# Sequence changes in a minibinder against a Listeria DUF1433 protein

The target was a DUF1433 domain-containing protein from Listeria.

Target sequence: MKHLENRALFNEQKEKVTLYLKHNIPDFKTVTFTNEEFNPIGISIDGYINTDKNLSFTAGKDVKIFSCSDELDKMFKEPRKGYDEILSGLKSYED

Starting binder: SKEEREKYLKLLKKFLGQMAKDEGIKELRKEIKNAKTSEEFIKVVLKHFDEMPKEYQELAKKVI

Here is the predicted structure of the unmutated complex.
Amino acid sequence: MKHLENRALFNEQKEKVTLYLKHNIPDFKTVTFTNEEFNPIGISIDGYINTDKNLSFTAGKDVKIFSCSDELDKMFKEPRKGYDEILSGLKSYED
Amino acid sequence: SKEEREKYLKLLKKFLGQMAKDEGIKELRKEIKNAKTSEEFIKVVLKHFDEMPKEYQELAKKVI
């Protein structure tokens, strides 16, 4: 069931994007995903937060690559933590 | 296809622009902003290739 496996893969990535957004954006309320596709660089996921299409983003696989609108960029706390860094914080002692 | 390649070049441009902004690389950020064609952007990527993080180098290799 390859289409079911692709759906599960995208859902997993959406969860990672959501964790990334929640961790880095103090005013985060909701996320809406607008596009997801498989391409030569892996997975690309587009969306916006807080029901505001001006607060838009594009994320690559495992959020290793991320880009957003200027408006959304201003909402990130500084310094910005990557997804792997967020996970390492949860497991920080063992590394 | 050519249309897919241009789509992926635009995506790479978004990611590199964000990276240049986040890292404070003013010259790269300016050159990305000023690149009006895919060909101009490819020249910018090649010029700055060695100063990119490895993730971005690998992306560039796949698209360019």

All structures and binding outcomes described here were predicted by computer, not measured.

## Y8E/F15M/L59F

The first mutant changed binder Tyr8 and Phe15 in helix 1 and Leu59 in helix 4. Their contacts were unknown because the starting design could not be placed reliably on the target. Predicted binding was weaker. The mutant also lacked a dependable pose, leaving no contacts to explain the decline.

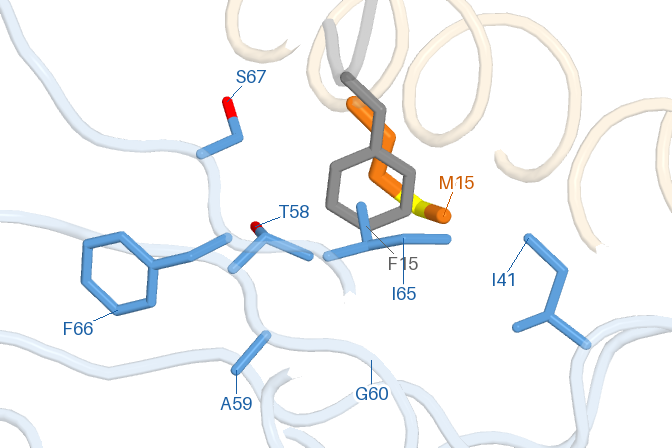
F15M, with the old side chain gray, the new one orange and target residues, including Ile41, Ile65 and Phe66, blue. The close-ups each come from a single predicted structure, whose polar contacts are dashed; the text counts only contacts that most of the models share.

## F15Y/L59A

Binder Phe15 and Leu59, still without assignable contacts, became tyrosine and alanine. Predicted binding was much stronger, and this mutant became the parent. Tyr15 lay against target Ile41, Thr58, Ile65, Phe66 and Ser67, while Ala59 met target Ile41. The smaller alanine may have let the ring settle onto this largely nonpolar patch, although neither change was tested alone.

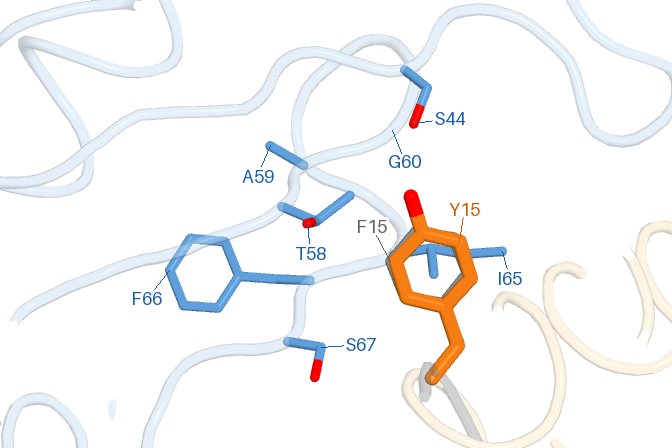
F15Y beside target Thr58, Ile65, Phe66 and Ser67.

## Q18H/K21T

In helix 1, binder Gln18 had touched target Ser67 and hydrogen-bonded to Asp73 and the Cys68 backbone. Binder Lys21 had formed salt bridges with target Asp70 and Asp73. Replacing both weakened predicted binding sharply, and no reliable pose remained. Threonine lacks lysine's charge and reach, and histidine probably could not reproduce glutamine's hydrogen bonds.

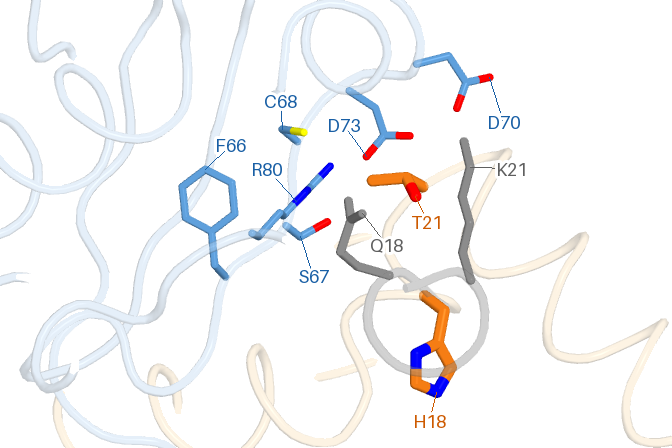
Q18H/K21T overlaid on the parent's pose, near target Cys68, Asp70 and Asp73.

## K14Y/K21R/A59L

Binder Lys14 had made a backbone hydrogen bond with target Ser67, Lys21 had paired with the target aspartates, and Ala59 had touched target Ile41. The mutant was predicted to bind far more weakly and could not be placed with confidence. Restored leucine may have crowded Ile41, but losing the charge at position 14 or reshaping it at 21 could also have mattered.

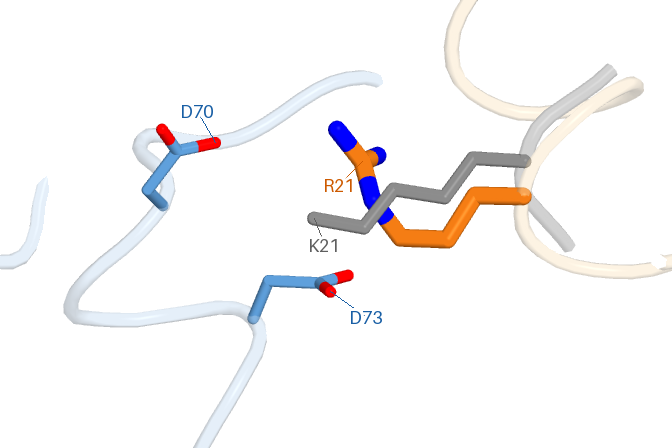
K21R overlaid on the parent's pose, near target Asp70 and Asp73.

## Y8K/Y15F/E55Q

Binder Tyr8 had rested on target Asn39 and Pro40, Tyr15 on the nonpolar patch, and Glu55 of helix 4 on target Lys64 and Ile65. Predicted binding was much weaker, with no settled pose. Adding a lysine and removing an acid may have made the approach to target Lys64 less favorable; the tyrosine hydroxyl's contribution could not be separated.

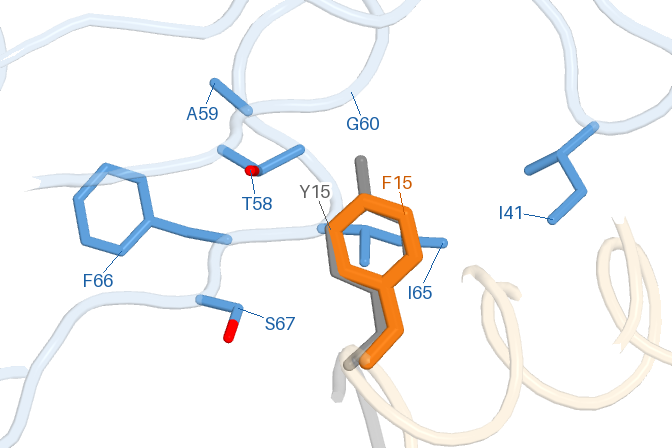
Y15F among target Ile41, Thr58, Ile65 and Phe66.

## Y8I

This single change replaced the binder ring that had contacted target Asn39 and Pro40. It made predicted binding far weaker, and the binder's placement became uncertain. In this parent, the shorter, branched isoleucine apparently could not substitute for tyrosine's broad surface.

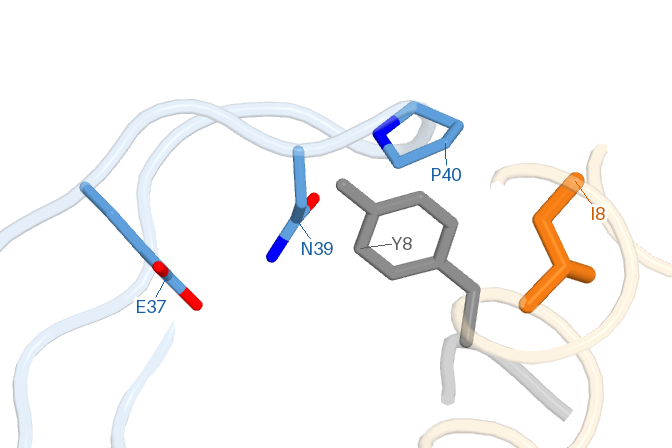
Y8I beside target Glu37, Asn39 and Pro40.

## Y8D/Y15F

Binder Tyr8, on target Asn39 and Pro40, became aspartate, while Tyr15, on the nonpolar patch, lost its hydroxyl. Predicted binding was weaker than the parent's. Asp8 retained only target Pro40, whereas Phe15 kept all the tyrosine's partners and binder Gln18 gained target Phe66. Reduced packing at position 8 was a plausible but unisolated cause.

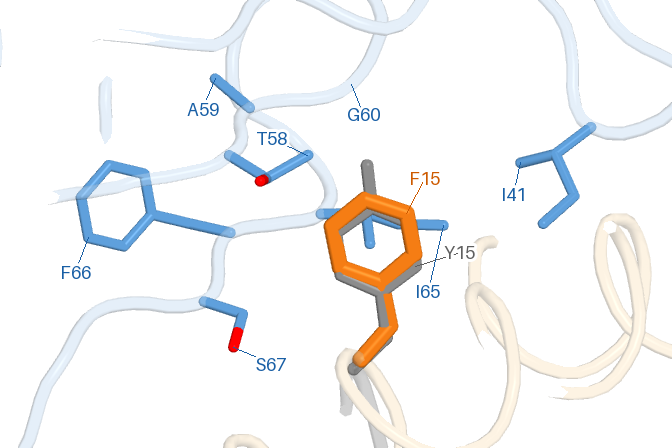
Y15F with target Ile41, Ile65, Phe66 and Ser67.

## K14E

The charge was reversed at binder Lys14, which had shared a backbone hydrogen bond with target Ser67. Much weaker predicted binding followed, without a trustworthy pose. A backbone bond alone would not explain this sensitivity, so glutamate may have been repelled by the target's acidic groups.

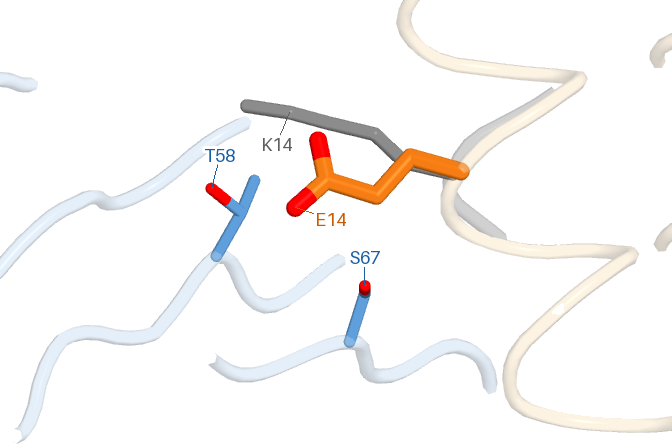
K14E overlaid on the parent's pose, near target Thr58 and Ser67.

## L11F/D22Y/Y56E

Binder Leu11 and Tyr56 had packed against target Ile41 and Ile65, respectively. Binder Asp22 had formed a salt bridge with target Arg80 while lying close to target Asp73. Predicted binding weakened greatly, and no clear arrangement emerged. The new rings may have been too bulky, or glutamate poorly suited to the nonpolar Ile65.

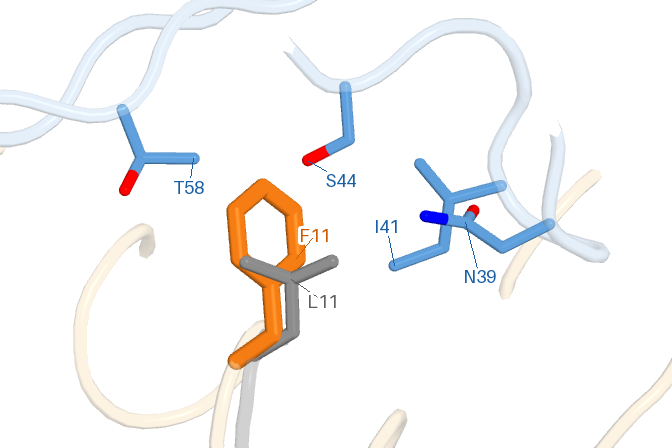
L11F overlaid on the parent's pose, near target Asn39, Ile41 and Thr58.

## L11H/Y15H

Histidines replaced binder Leu11 and Tyr15, both of which had covered target Ile41. The mutant's predicted binding was weaker. His11 only grazed target Glu37, Asn39 and Ile41. His15 kept target Thr58 and Ile65 and hydrogen-bonded to Ser67, but lost Ile41 and Phe66. Elsewhere, binder Glu55 gained a salt bridge with target Lys64, and binder Lys14 lost its backbone bond. The new polar contacts seemingly failed to repay the lost hydrophobic packing.

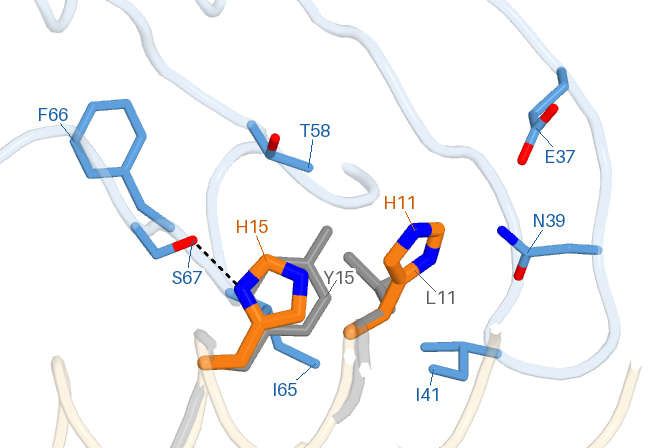
L11H/Y15H among target Glu37, Ile41, Thr58, Ile65 and Ser67.

## D22N

Binder Asp22, close to both target Asp73 and Arg80, became its neutral amide. Predicted binding was stronger, and the change was carried forward. Asn22 made only light contact with either residue. Relief of repulsion from Asp73 probably outweighed the lost salt bridge with Arg80.

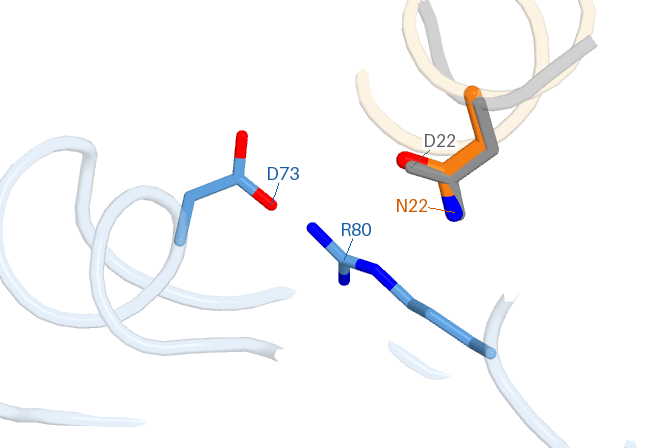
D22N beside target Asp73 and Arg80.

## Y8I/Q57R

Binder Tyr8 had contacted target Asn39 and Pro40, while Gln57 in helix 4 had no persistent partner on the target. Changing both gave far weaker predicted binding and left the pose unresolved. The resemblance to Y8I alone suggested that this parent still depended on the ring.

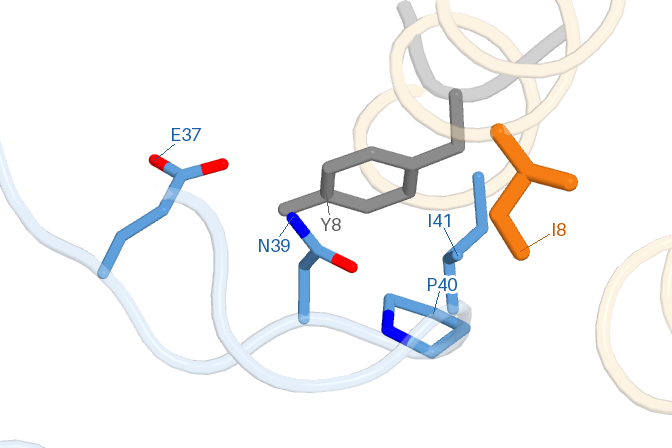
Y8I overlaid on the parent's pose, near target Asn39, Pro40 and Ile41.

## K14R/G17L/I25K

Binder Lys14 had made its backbone bond with target Ser67; Gly17 in helix 1 and Ile25 in a loop had no consistent target contacts. Predicted binding strengthened, making this mutant the parent. Arg14 kept the backbone bond and added a hydrogen bond to target Thr58, while Leu17 and Lys25 remained unengaged. The added bond may have helped, as may leucine's greater helix-forming tendency compared with glycine.

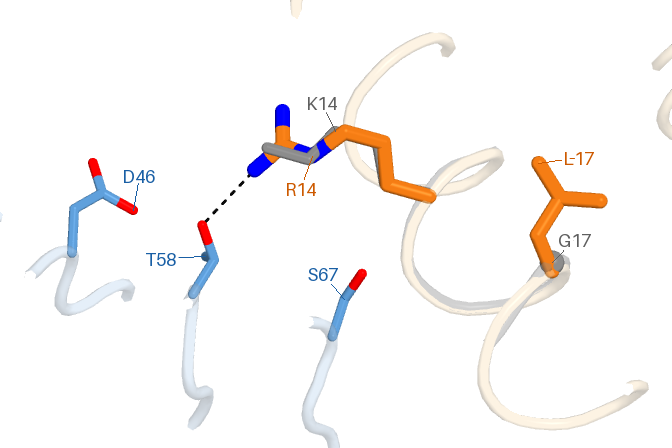
K14R/G17L with target Asp46, Thr58 and Ser67.

## K7I/L12Y/E55K

Binder Lys7 had formed a salt bridge with target Glu37, Leu12 had brushed target Ile41, and Glu55 had lain against target Lys64 and Ile65. Predicted binding was much weaker, and new contacts could not be assigned. Likely causes included the lost salt bridge and a positive charge facing Lys64, though added bulk at position 12 could have contributed.

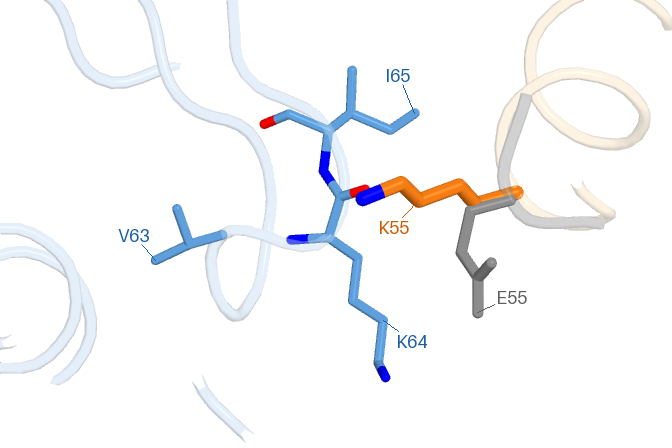
E55K overlaid on the parent's pose, near target Val63, Lys64 and Ile65.

## Y8I/M52L/Q57R

Binder Tyr8, on target Asn39 and Pro40, was changed along with loop residue Met52 and Gln57, neither in regular contact with the target. Predicted binding was stronger, and all three changes were kept. Ile8 packed against target Asn39, Pro40 and now Ile41; Leu52 and Arg57 made no lasting contacts. Because Y8I/Q57R had fared badly before, the difference presumably lay in M52L, the inherited K14R/G17L/I25K, or both. The contacts did not reveal which.

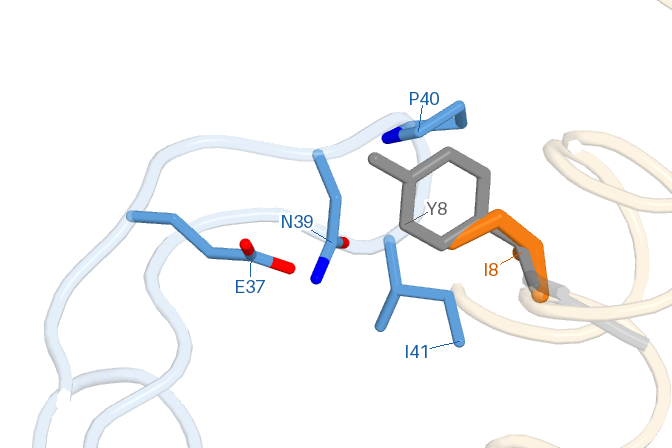
Y8I beside target Glu37, Asn39, Pro40 and Ile41.

## I8D/R14K/Y15F

Binder Ile8 had covered target Asn39 through Ile41, Arg14 had bonded to target Thr58 and Ser67, and Tyr15 had occupied the nonpolar patch. Together, the changes weakened predicted binding. Lys14 and Phe15 preserved their predecessors' contacts, but Asp8 touched only target Pro40. Binder Gln18 gained target Phe66, and binder Ala59 regained contact with target Ile41 as binder Lys62 lost it. Poorer packing at position 8 was again a plausible explanation.

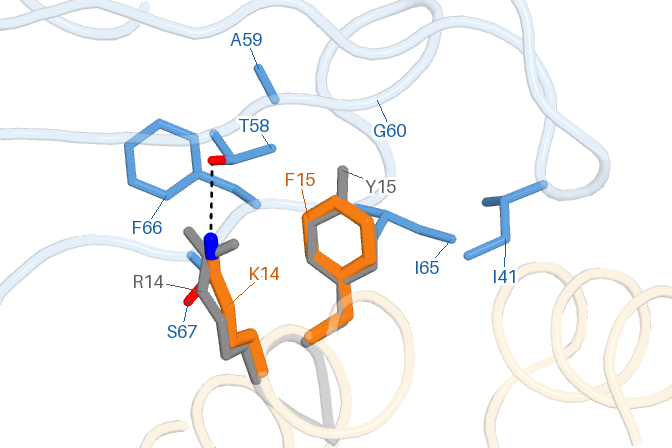
R14K/Y15F among target Ile41, Thr58, Ile65 and Ser67.

## The final design and the target's preferences

The best design carried Y8I/K14R/F15Y/G17L/D22N/I25K/M52L/Q57R/L59A. Its interface was confidently modelled, and its predicted binding was far stronger than the starting design's.

Final binder: SKEEREKILKLLKRYLLQMAKNEGKKELRKEIKNAKTSEEFIKVVLKHFDELPKEYREAAKKVI

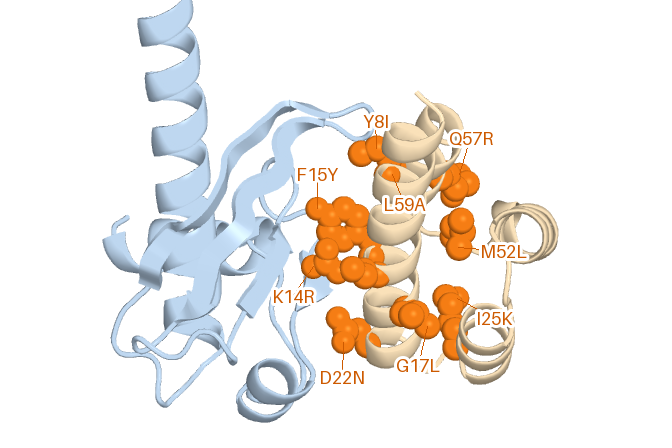
The final complex, with the target pale blue, the binder pale orange and side chains that differ from the start as orange spheres.

The predictions favored nonpolar cover for target Pro40, Ile41, Ile65 and Phe66, centered on binder Tyr15 and supported by Leu11, Tyr56 and Val63, with a small residue at 59. Binder position 8 suited tyrosine, or isoleucine in the later background only. Around this core, they favored binder Lys7 opposite target Glu37, a positive residue at 14 near target Thr58, Gln18 and Lys21 engaging target Asp73, neutral Asn22, and Glu55 beside target Lys64.

The predictions disfavored acids at binder positions 14 and 22. On the less direct evidence of combined changes, they also argued against aspartate at 8, histidines at 11 and 15, larger residues at 59, lysine at 55, and removing the polar contacts at 7, 18 and 21.